Student: The target is a cupin domain-containing protein from Bacteroidota: MKIIDEHTFEGKGYHPFLITDRWQVAYLNYAEAESLEQIEKLDIHHQTDEVFILLQGKAALIGASVTDQNITYDVVNMQPGIVYNIRREVWHKIAMQPGSQVLIIENNDTHLNDFEFFELTESQKSQLRECVTKIVSLTEN

The starting design is an 84-residue minibinder: GLMTKEEMLEEAQSAIDYAEEYYKRLQEAIAEYESDPTGSKALFESEASNLSRKTAYLLLLAKKILEKVENGEAMDSPGDFFAP

Predicted structure:
């Protein structure tokens, strides 16, 4: 048995590949659903903070404040070497360039039932796309 | 874009294949630990916990995809079931 065990995952999309009894590490490897044009909803976690780290390519990390059906977006152009933490109770999403990869750290059971979705209206999606394109280009190289 | 039924079945099969690999590694880890009187219980429990949790996750994913297929529903990605 190796003392230093090694973990990875090569598939597309979200995949927790190291799940301990306290926390888990996942890749989010680009799939079409992670493109800016395919975003339909925001995510929230009530129990876990969620750490995002850009490993390859480009991505926009999106925070949102939702009040009385109004949404304010806070968009960050992710940079290599920066650790981004989405605190619990914060609406968020990520938009990714084709071929990009993000590493995620969170509670070991987020995928079971610690999530809720906010479905965006067409106007809210259009606003989100405008906010992101002002900050970063996520098209293919 | 929405996945075809064929793409969804391929994704479910891929999840099952990974789950089978992790389960096989779990069985190997158990056998190795049981055969070595000097083996570390802590290292074994850590490895076994990770392998069993990954196996369970992948089987849950495959189940959710196959339920969508059975119902004639489409999906965009595993993100439809789990929020990153």
């Amino acid at each position: 048995m190796k003392i230093i065990d090694e973990h990875t995952f090569e598939g597309k999309g979200y995949h927790p590949f190291l799940i301990t009894d306290r926390w888990q590490v996942a890749y989010l490897n680009y799939a079409e659903a992670e493109s800016l044009e395919q975003i339909e909803k925001l995510d929230i976690h009530h129990q876990t903070d969620e750490v995002f780290i850009l490993l390859q390519g480009k991505a926009a990390l999106i925070g949102a404040s939702v009040t009385d059906q109004n949404i304010t977006y806070d968009v960050v152009n992710m940079q290599p070497g920066i650790v981004y933490n989405i605190r619990r109770e914060v609406w968020h999403k990520i938009a990714m360039q084709p071929g990009s990869q993000v590493l995620i750290i969170e509670n070991n059971d987020t995928h079971l039932n610690d999530f809720e979705f906010f479905e965006l209206t067409e106007s809210q999606k259009s606003q989100l796309r405008e906010c992101v394109t002002k900050i970063v280009s996520l098209t293919e190289n | 874009g929405l996945m075809t039924k064929e793409e969804m079945l391929e994704e479910a099969q891929s999840a099952i294949d990974y789950a089978e690999e992790y389960y096989k590694r779990l069985q190997e880890a158990i056998a190795e630990y049981e055969s070595d009187p000097t083996g570390s219980k802590a290292l074994f429990e850590s490895e076994a916990s990770n392998l069993s949790r990954k196996t369970a996750y992948l089987l849950l994913l495959a189940k959710k995809i196959l339920e969508k297929v059975e119902n004639g529903e489409a999906m965009d990605s595993p993100g439809d079931f789990f929020a990153p």

How does it sit?

Tutor: The structures and binding effects discussed here are all computed, never measured. The binder's second helix lies along the target, with Asn50, Arg53, Lys54 and Tyr57 against the target's stretch from Pro16 to Asp21. The binder's tail, Phe82 to Pro84, meets target residues including Tyr14, Asp43, Phe115 and Phe117. Each mutant is compared with the best design so far, the parent sequence.

Student: Verdict on Leu43→Val?

Tutor: Neutral, by prediction. This second-helix leucine rests against target Met1, and the shorter valine loses that contact at no apparent cost. The parent sequence stays, as it does unless a mutant improves on it.

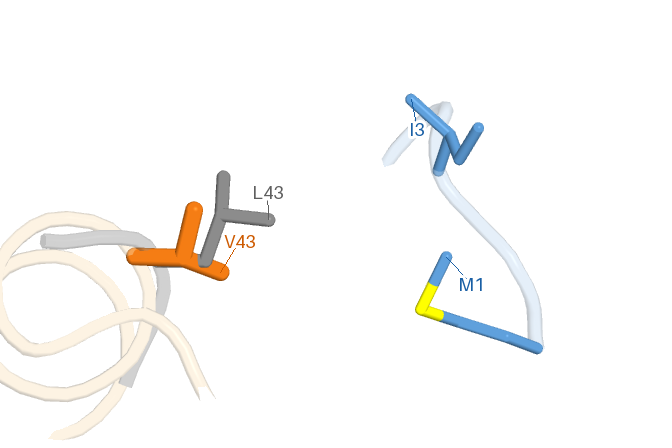
Leu43→Val, with the old side chain in gray, the new in orange, and target Met1 and Ile3 in blue. Dashes in these pictures mark polar contacts in a single prediction; a bond that most other predictions lack is treated as absent in the text.

Student: Characterise the effect of Glu47→Arg on binding.

Tutor: Neutral: predicted binding is essentially unaltered. This second-helix position trades packing on target Met1 for a glancing contact with target Asp5. Elsewhere, binder Asp80 gains a salt bridge and binder Gly1 loses a hydrogen bond.

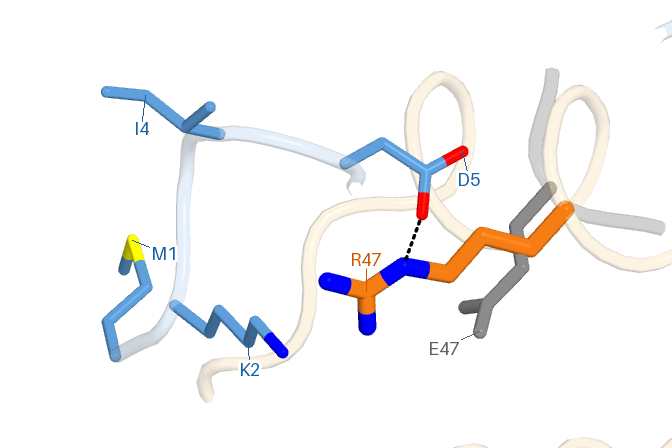
Glu47→Arg beside target Met1 and Asp5.

Student: What does Tyr22→Gln do to affinity?

Tutor: Nothing meaningful; computed affinity holds steady. Neither side chain keeps contact with the target from this first-helix position, although binder Asn50 and Lys54 lose contacts with target Ile19.

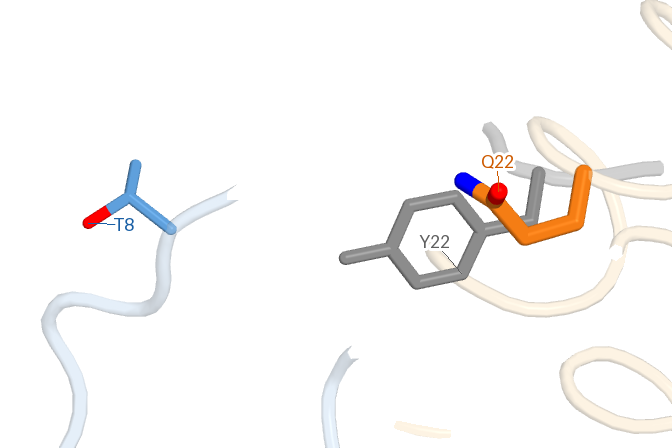
Tyr22→Gln with target Thr8.

Student: Verdict on Ala83→Tyr?

Tutor: Predicted to be detrimental. The tail alanine fits against target Asp43, Phe115 and Phe117, whereas the mutant cannot be placed reliably. Tyrosine may be too large for that space.

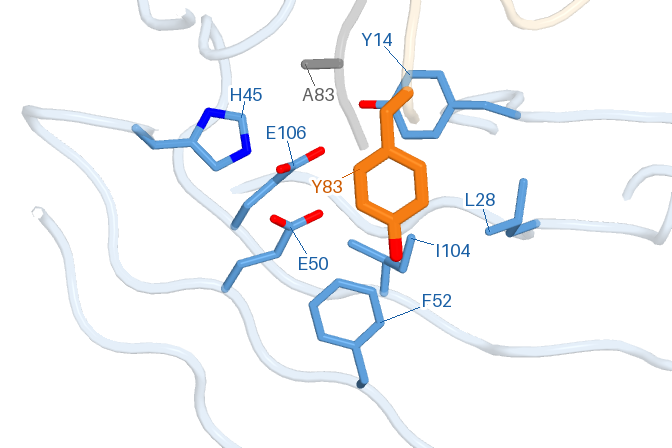
Ala83→Tyr laid onto the parent sequence's pose, near target Tyr14, His45 and Glu50.

Student: Characterise Glu47→Met, Arg53→Trp and Lys54→Trp together.

Tutor: Strongly unfavourable: modelled binding suffers greatly. These second-helix residues originally touch target Met1, Phe17, Ile19 and Asp21, and the mutant's placement is uncertain. Two tryptophans might crowd the interface, but no edit can be singled out.

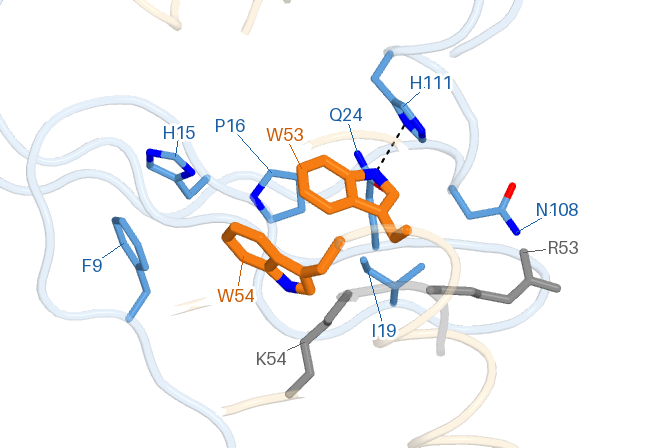
Arg53→Trp and Lys54→Trp with target Pro16, Ile19 and His111.

Student: What does Leu58→Tyr do to affinity?

Tutor: It raises predicted affinity greatly. Leucine has no lasting target contact from this second-helix position, while tyrosine hydrogen-bonds to target His15. The longer aromatic side chain plausibly spans a gap that leucine cannot. The edit enters the parent sequence.

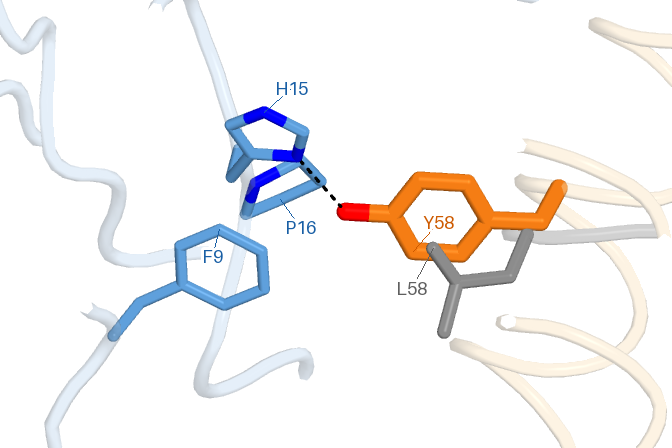
Leu58→Tyr with target Phe9, His15 and Pro16.

Student: Verdict on Leu60→Asn?

Tutor: Neutral in the predictions. Both residues only graze target His111 and Leu112 from the second helix, which may explain why a polar replacement is tolerated.

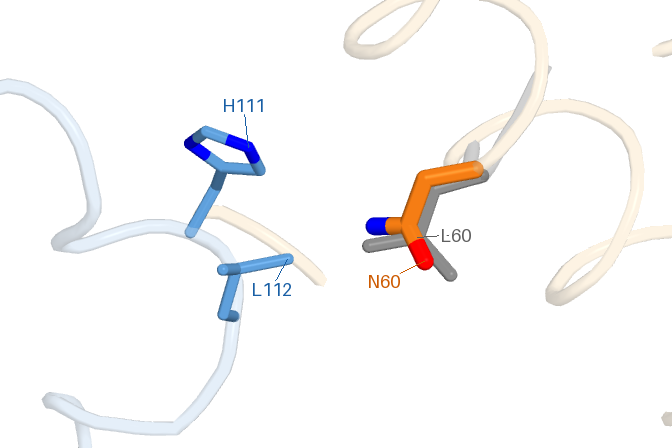
Leu60→Asn beside target His111 and Leu112.

Student: Characterise the effect of Phe82→Val.

Tutor: Neutral: expected binding is about the same. The tail phenylalanine lies against target His111 and Phe115, while valine meets target Tyr14 instead. Binder Lys64 gains a hydrogen bond to the target's His111 backbone, so gains may offset losses.

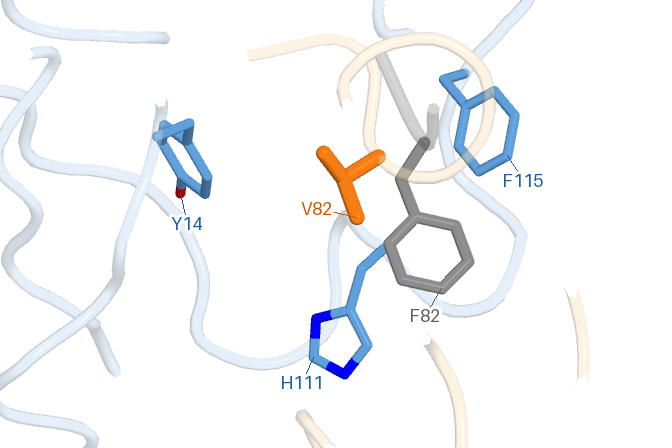
Phe82→Val with target Tyr14, His111 and Phe115.

Student: What does Gly1→Thr do to affinity?

Tutor: Predicted affinity holds steady. The glycine backbone hydrogen-bonds to target Gln38, whereas threonine merely brushes target Gln38 and Glu40. This end of the binder seems to contribute little.

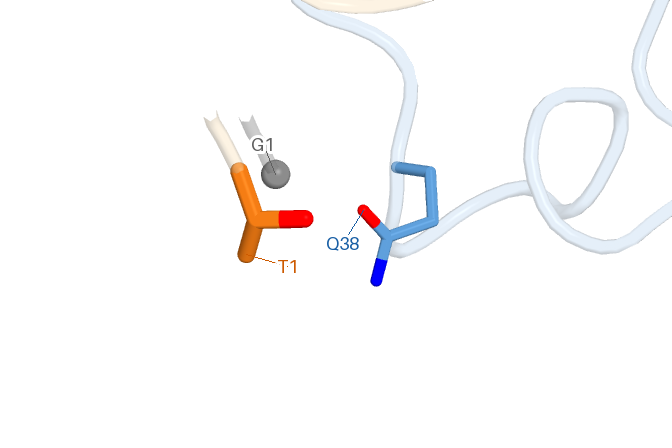
Gly1→Thr near target Gln38.

Student: Verdict on Asn50→Phe?

Tutor: Severely detrimental, as modelled. This second-helix asparagine sits against target Leu18 and hydrogen-bonds to the target's Ile19 backbone. The mutant has no trustworthy pose; perhaps a bulky ring cannot fit so close to the strand.

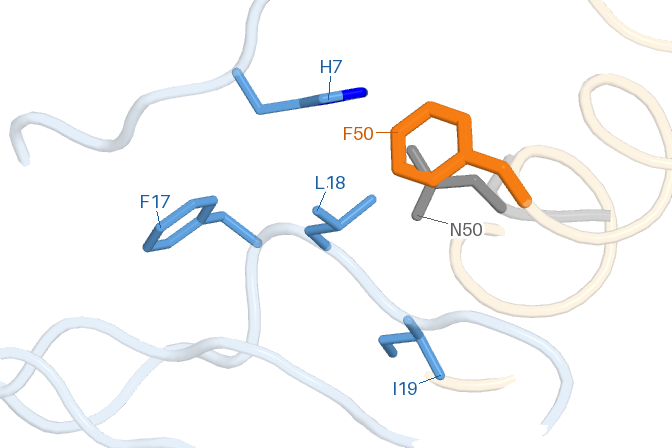
Asn50→Phe with target Phe17, Leu18 and Ile19.

Student: Characterise the effect of Gly39→Ile.

Tutor: Favourable: predicted binding improves. The loop glycine has no stable target contact, but isoleucine gives target Met1 a hydrophobic partner. Binder Glu47 also settles against that methionine, and binder Glu32 hydrogen-bonds to its backbone. Enclosing it more fully may explain the gain, and the edit is carried forward.

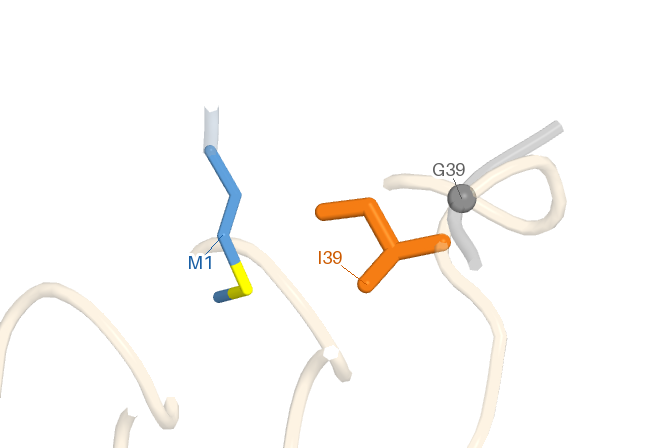
Gly39→Ile beside target Met1.

Student: What do Lys54→Leu, Phe81→Ile and Ala83→Pro do to affinity?

Tutor: Together they raise computed affinity. On the second helix, Leu54 gives up lysine's hydrogen bond to the target's Phe17 backbone, keeps touching target Phe17 and Ile19, and adds Pro16, a nonpolar patch that should suit leucine. In the tail, position 81 stays marginal, while Pro83 adds target Phe115 to Asp43 and Phe117. Binder Tyr22 and Tyr58 also gain hydrogen bonds, to target His15 and the Pro16 backbone respectively. Credit cannot be divided, and all three edits join the parent sequence.

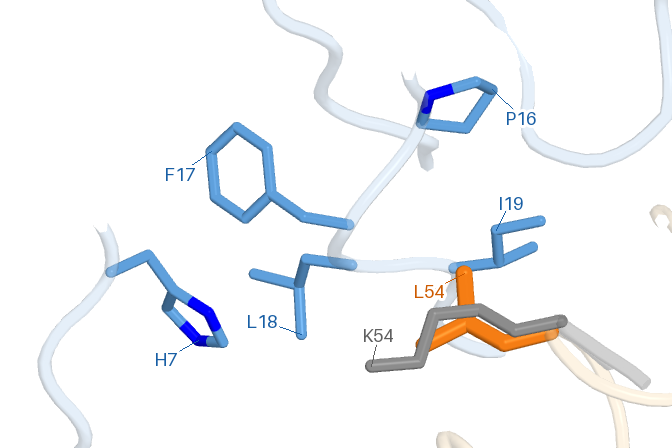
Lys54→Leu with target Pro16, Phe17 and Ile19.

Student: Verdict on Asn50→Pro?

Tutor: Computed to be neutral. Both residues nestle against target Leu18 and Thr20. Proline often strains a helix, so its tolerance where phenylalanine fares badly suggests that compactness matters here.

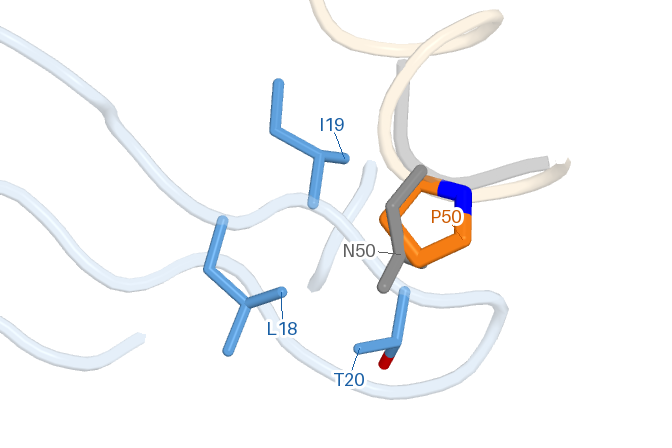
Asn50→Pro with target Leu18, Ile19 and Thr20.

Student: Characterise Tyr22→Leu, Asn50→His and Ile81→His together.

Tutor: Very unfavourable: predicted binding falls sharply. Leu22 loses tyrosine's hydrogen bond and packing with target His15, and binder Tyr18 lets go of that histidine too. His50 meets target His7 and Leu18 and bonds to the Ile19 backbone, while His81 remains peripheral. Uncovering target His15 or adding bulk at binder position 50 could be responsible.

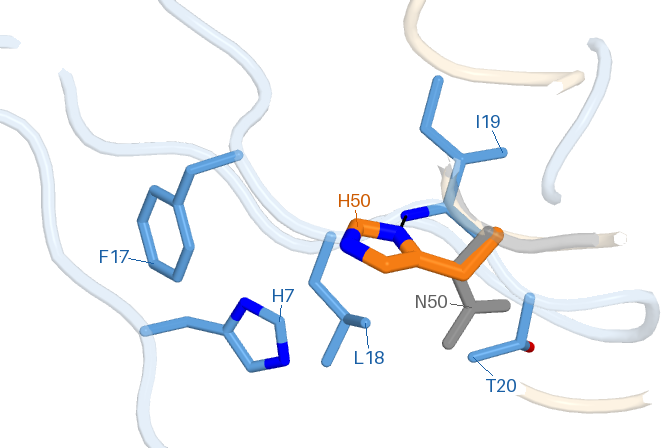
Asn50→His with target His7, Leu18 and Ile19.

Student: What does Phe44→Ile do to affinity?

Tutor: Nothing meaningful is predicted. The second-helix phenylalanine leans on target Met1, which isoleucine scarcely reaches. The other binder residues around that methionine may suffice.

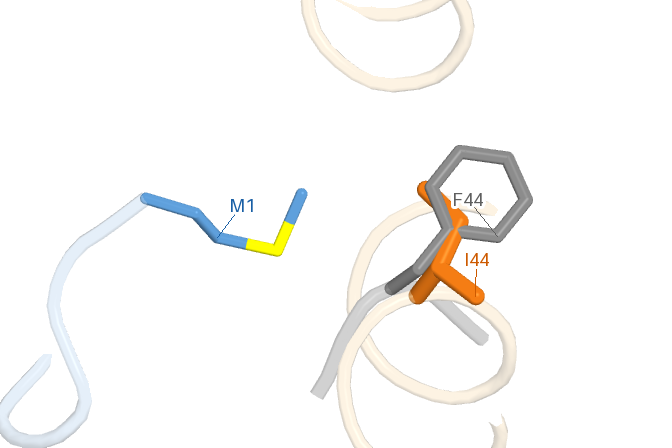
Phe44→Ile beside target Met1.

Student: Verdict on Leu54→Val, Tyr57→Gln and Asp80→Tyr?

Tutor: Highly detrimental, by prediction. Val54 no longer reaches target Pro16, while Gln57 keeps tyrosine's target partners, Pro16, Ile19 and His111, without its broad ring. In the tail, Tyr80 replaces a salt bridge to target Lys41 with packing on Lys41 and Phe117. Binder Tyr22 and Tyr58 each lose a hydrogen bond too. Any of these changes could contribute.

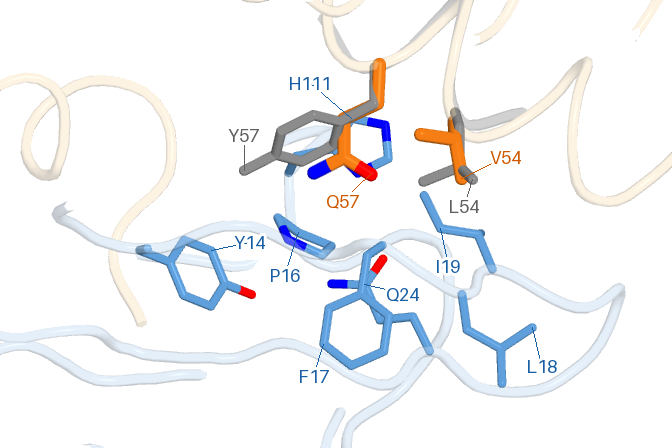
Tyr57→Gln and Leu54→Val with target Pro16, Phe17, Ile19 and His111.

Student: Characterise Tyr18→Gly, Leu54→Ile and Pro83→Arg together.

Tutor: Unfavourable: modelled binding suffers. Gly18 loses contact with target His15 and may loosen the first helix, and Ile54 loses target Pro16. Arg83 keeps proline's partners and forms a salt bridge with target Asp43, but sits near the similarly charged target Lys93. Their separate effects are unresolved.

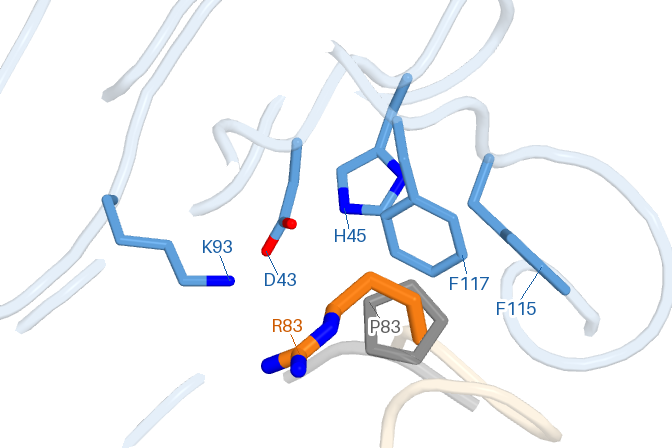
Pro83→Arg with target Asp43, Lys93, Phe115 and Phe117.

Student: What does Tyr58→Phe do to affinity?

Tutor: Expected affinity holds steady. Phenylalanine loses the hydrogen bonds to target His15 and the Pro16 backbone, yet lies against both residues. This suggests that the ring, more than the hydroxyl, explains tyrosine's advantage over leucine.

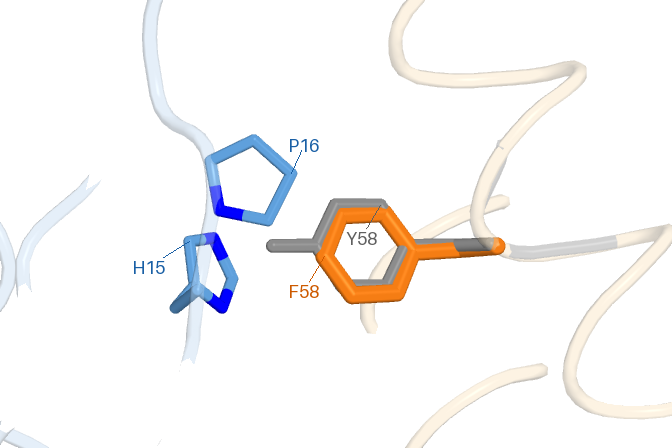
Tyr58→Phe with target His15 and Pro16.

Student: Verdict on Ala29→Arg, Asp80→Phe and Phe82→Tyr?

Tutor: Detrimental in the predictions. On the first helix, Arg29 loses alanine's faint contact with target Met1, from which binder Glu32 and Phe44 also detach. Phe80 exchanges the salt bridge to target Lys41 for contact with Tyr14, and Tyr82 adds target Phe115 to His111. The losses may outweigh the new packing, though no single edit can be blamed.

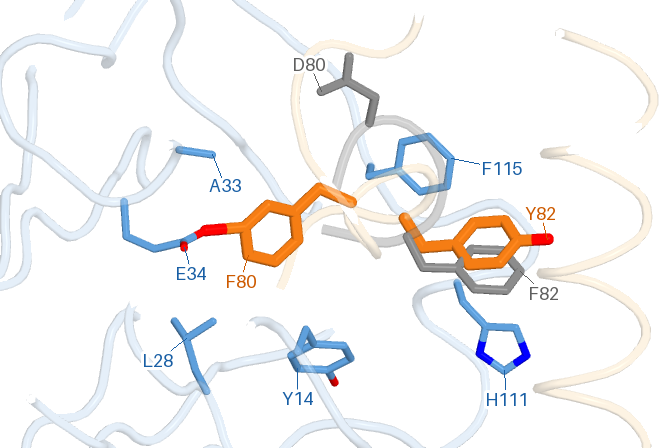
Asp80→Phe and Phe82→Tyr near target Tyr14, His111 and Phe115, with the old binder laid onto the new pose.

Student: Which design comes out best overall?

Tutor: The one carrying Gly39→Ile, Lys54→Leu, Leu58→Tyr, Phe81→Ile and Ala83→Pro. It is predicted to bind far better than the start, with a confidently modelled interface: GLMTKEEMLEEAQSAIDYAEEYYKRLQEAIAEYESDPTISKALFESEASNLSRLTAYYLLLAKKILEKVENGEAMDSPGDIFPP

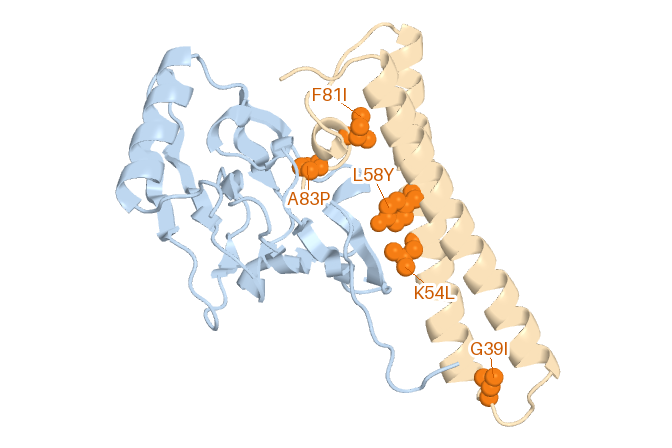
The final complex, with the target in pale blue, the binder in pale orange and side chains that differ from the start as orange spheres.

Student: What does this target want from a binder?

Tutor: The predictions favour covering the target's His15 to Ile19 strand with aromatic and nonpolar side chains. The clearest case is an aromatic ring at binder position 58, either tyrosine or phenylalanine. Isoleucine at binder position 39, against target Met1, also helps on its own.

Grouped edits give less direct support for binder Leu54 and Tyr57 over target Pro16 and Ile19, binder Tyr18 and Tyr22 around target His15, and binder Asp80 opposite target Lys41. Context seems to matter, since Tyr22 is replaceable in the starting design, where it has no target partner.

The predictions also favour compact binder residues at position 50, asparagine or proline, and at 83, alanine or proline. They disfavour bulky aromatics at either, and the mutants that put tryptophan, valine or isoleucine at 54 all fare worse, though always alongside other edits. Binder positions 1, 43, 44, 47, 60 and 82 tolerate the single edits tried, with no predicted gain.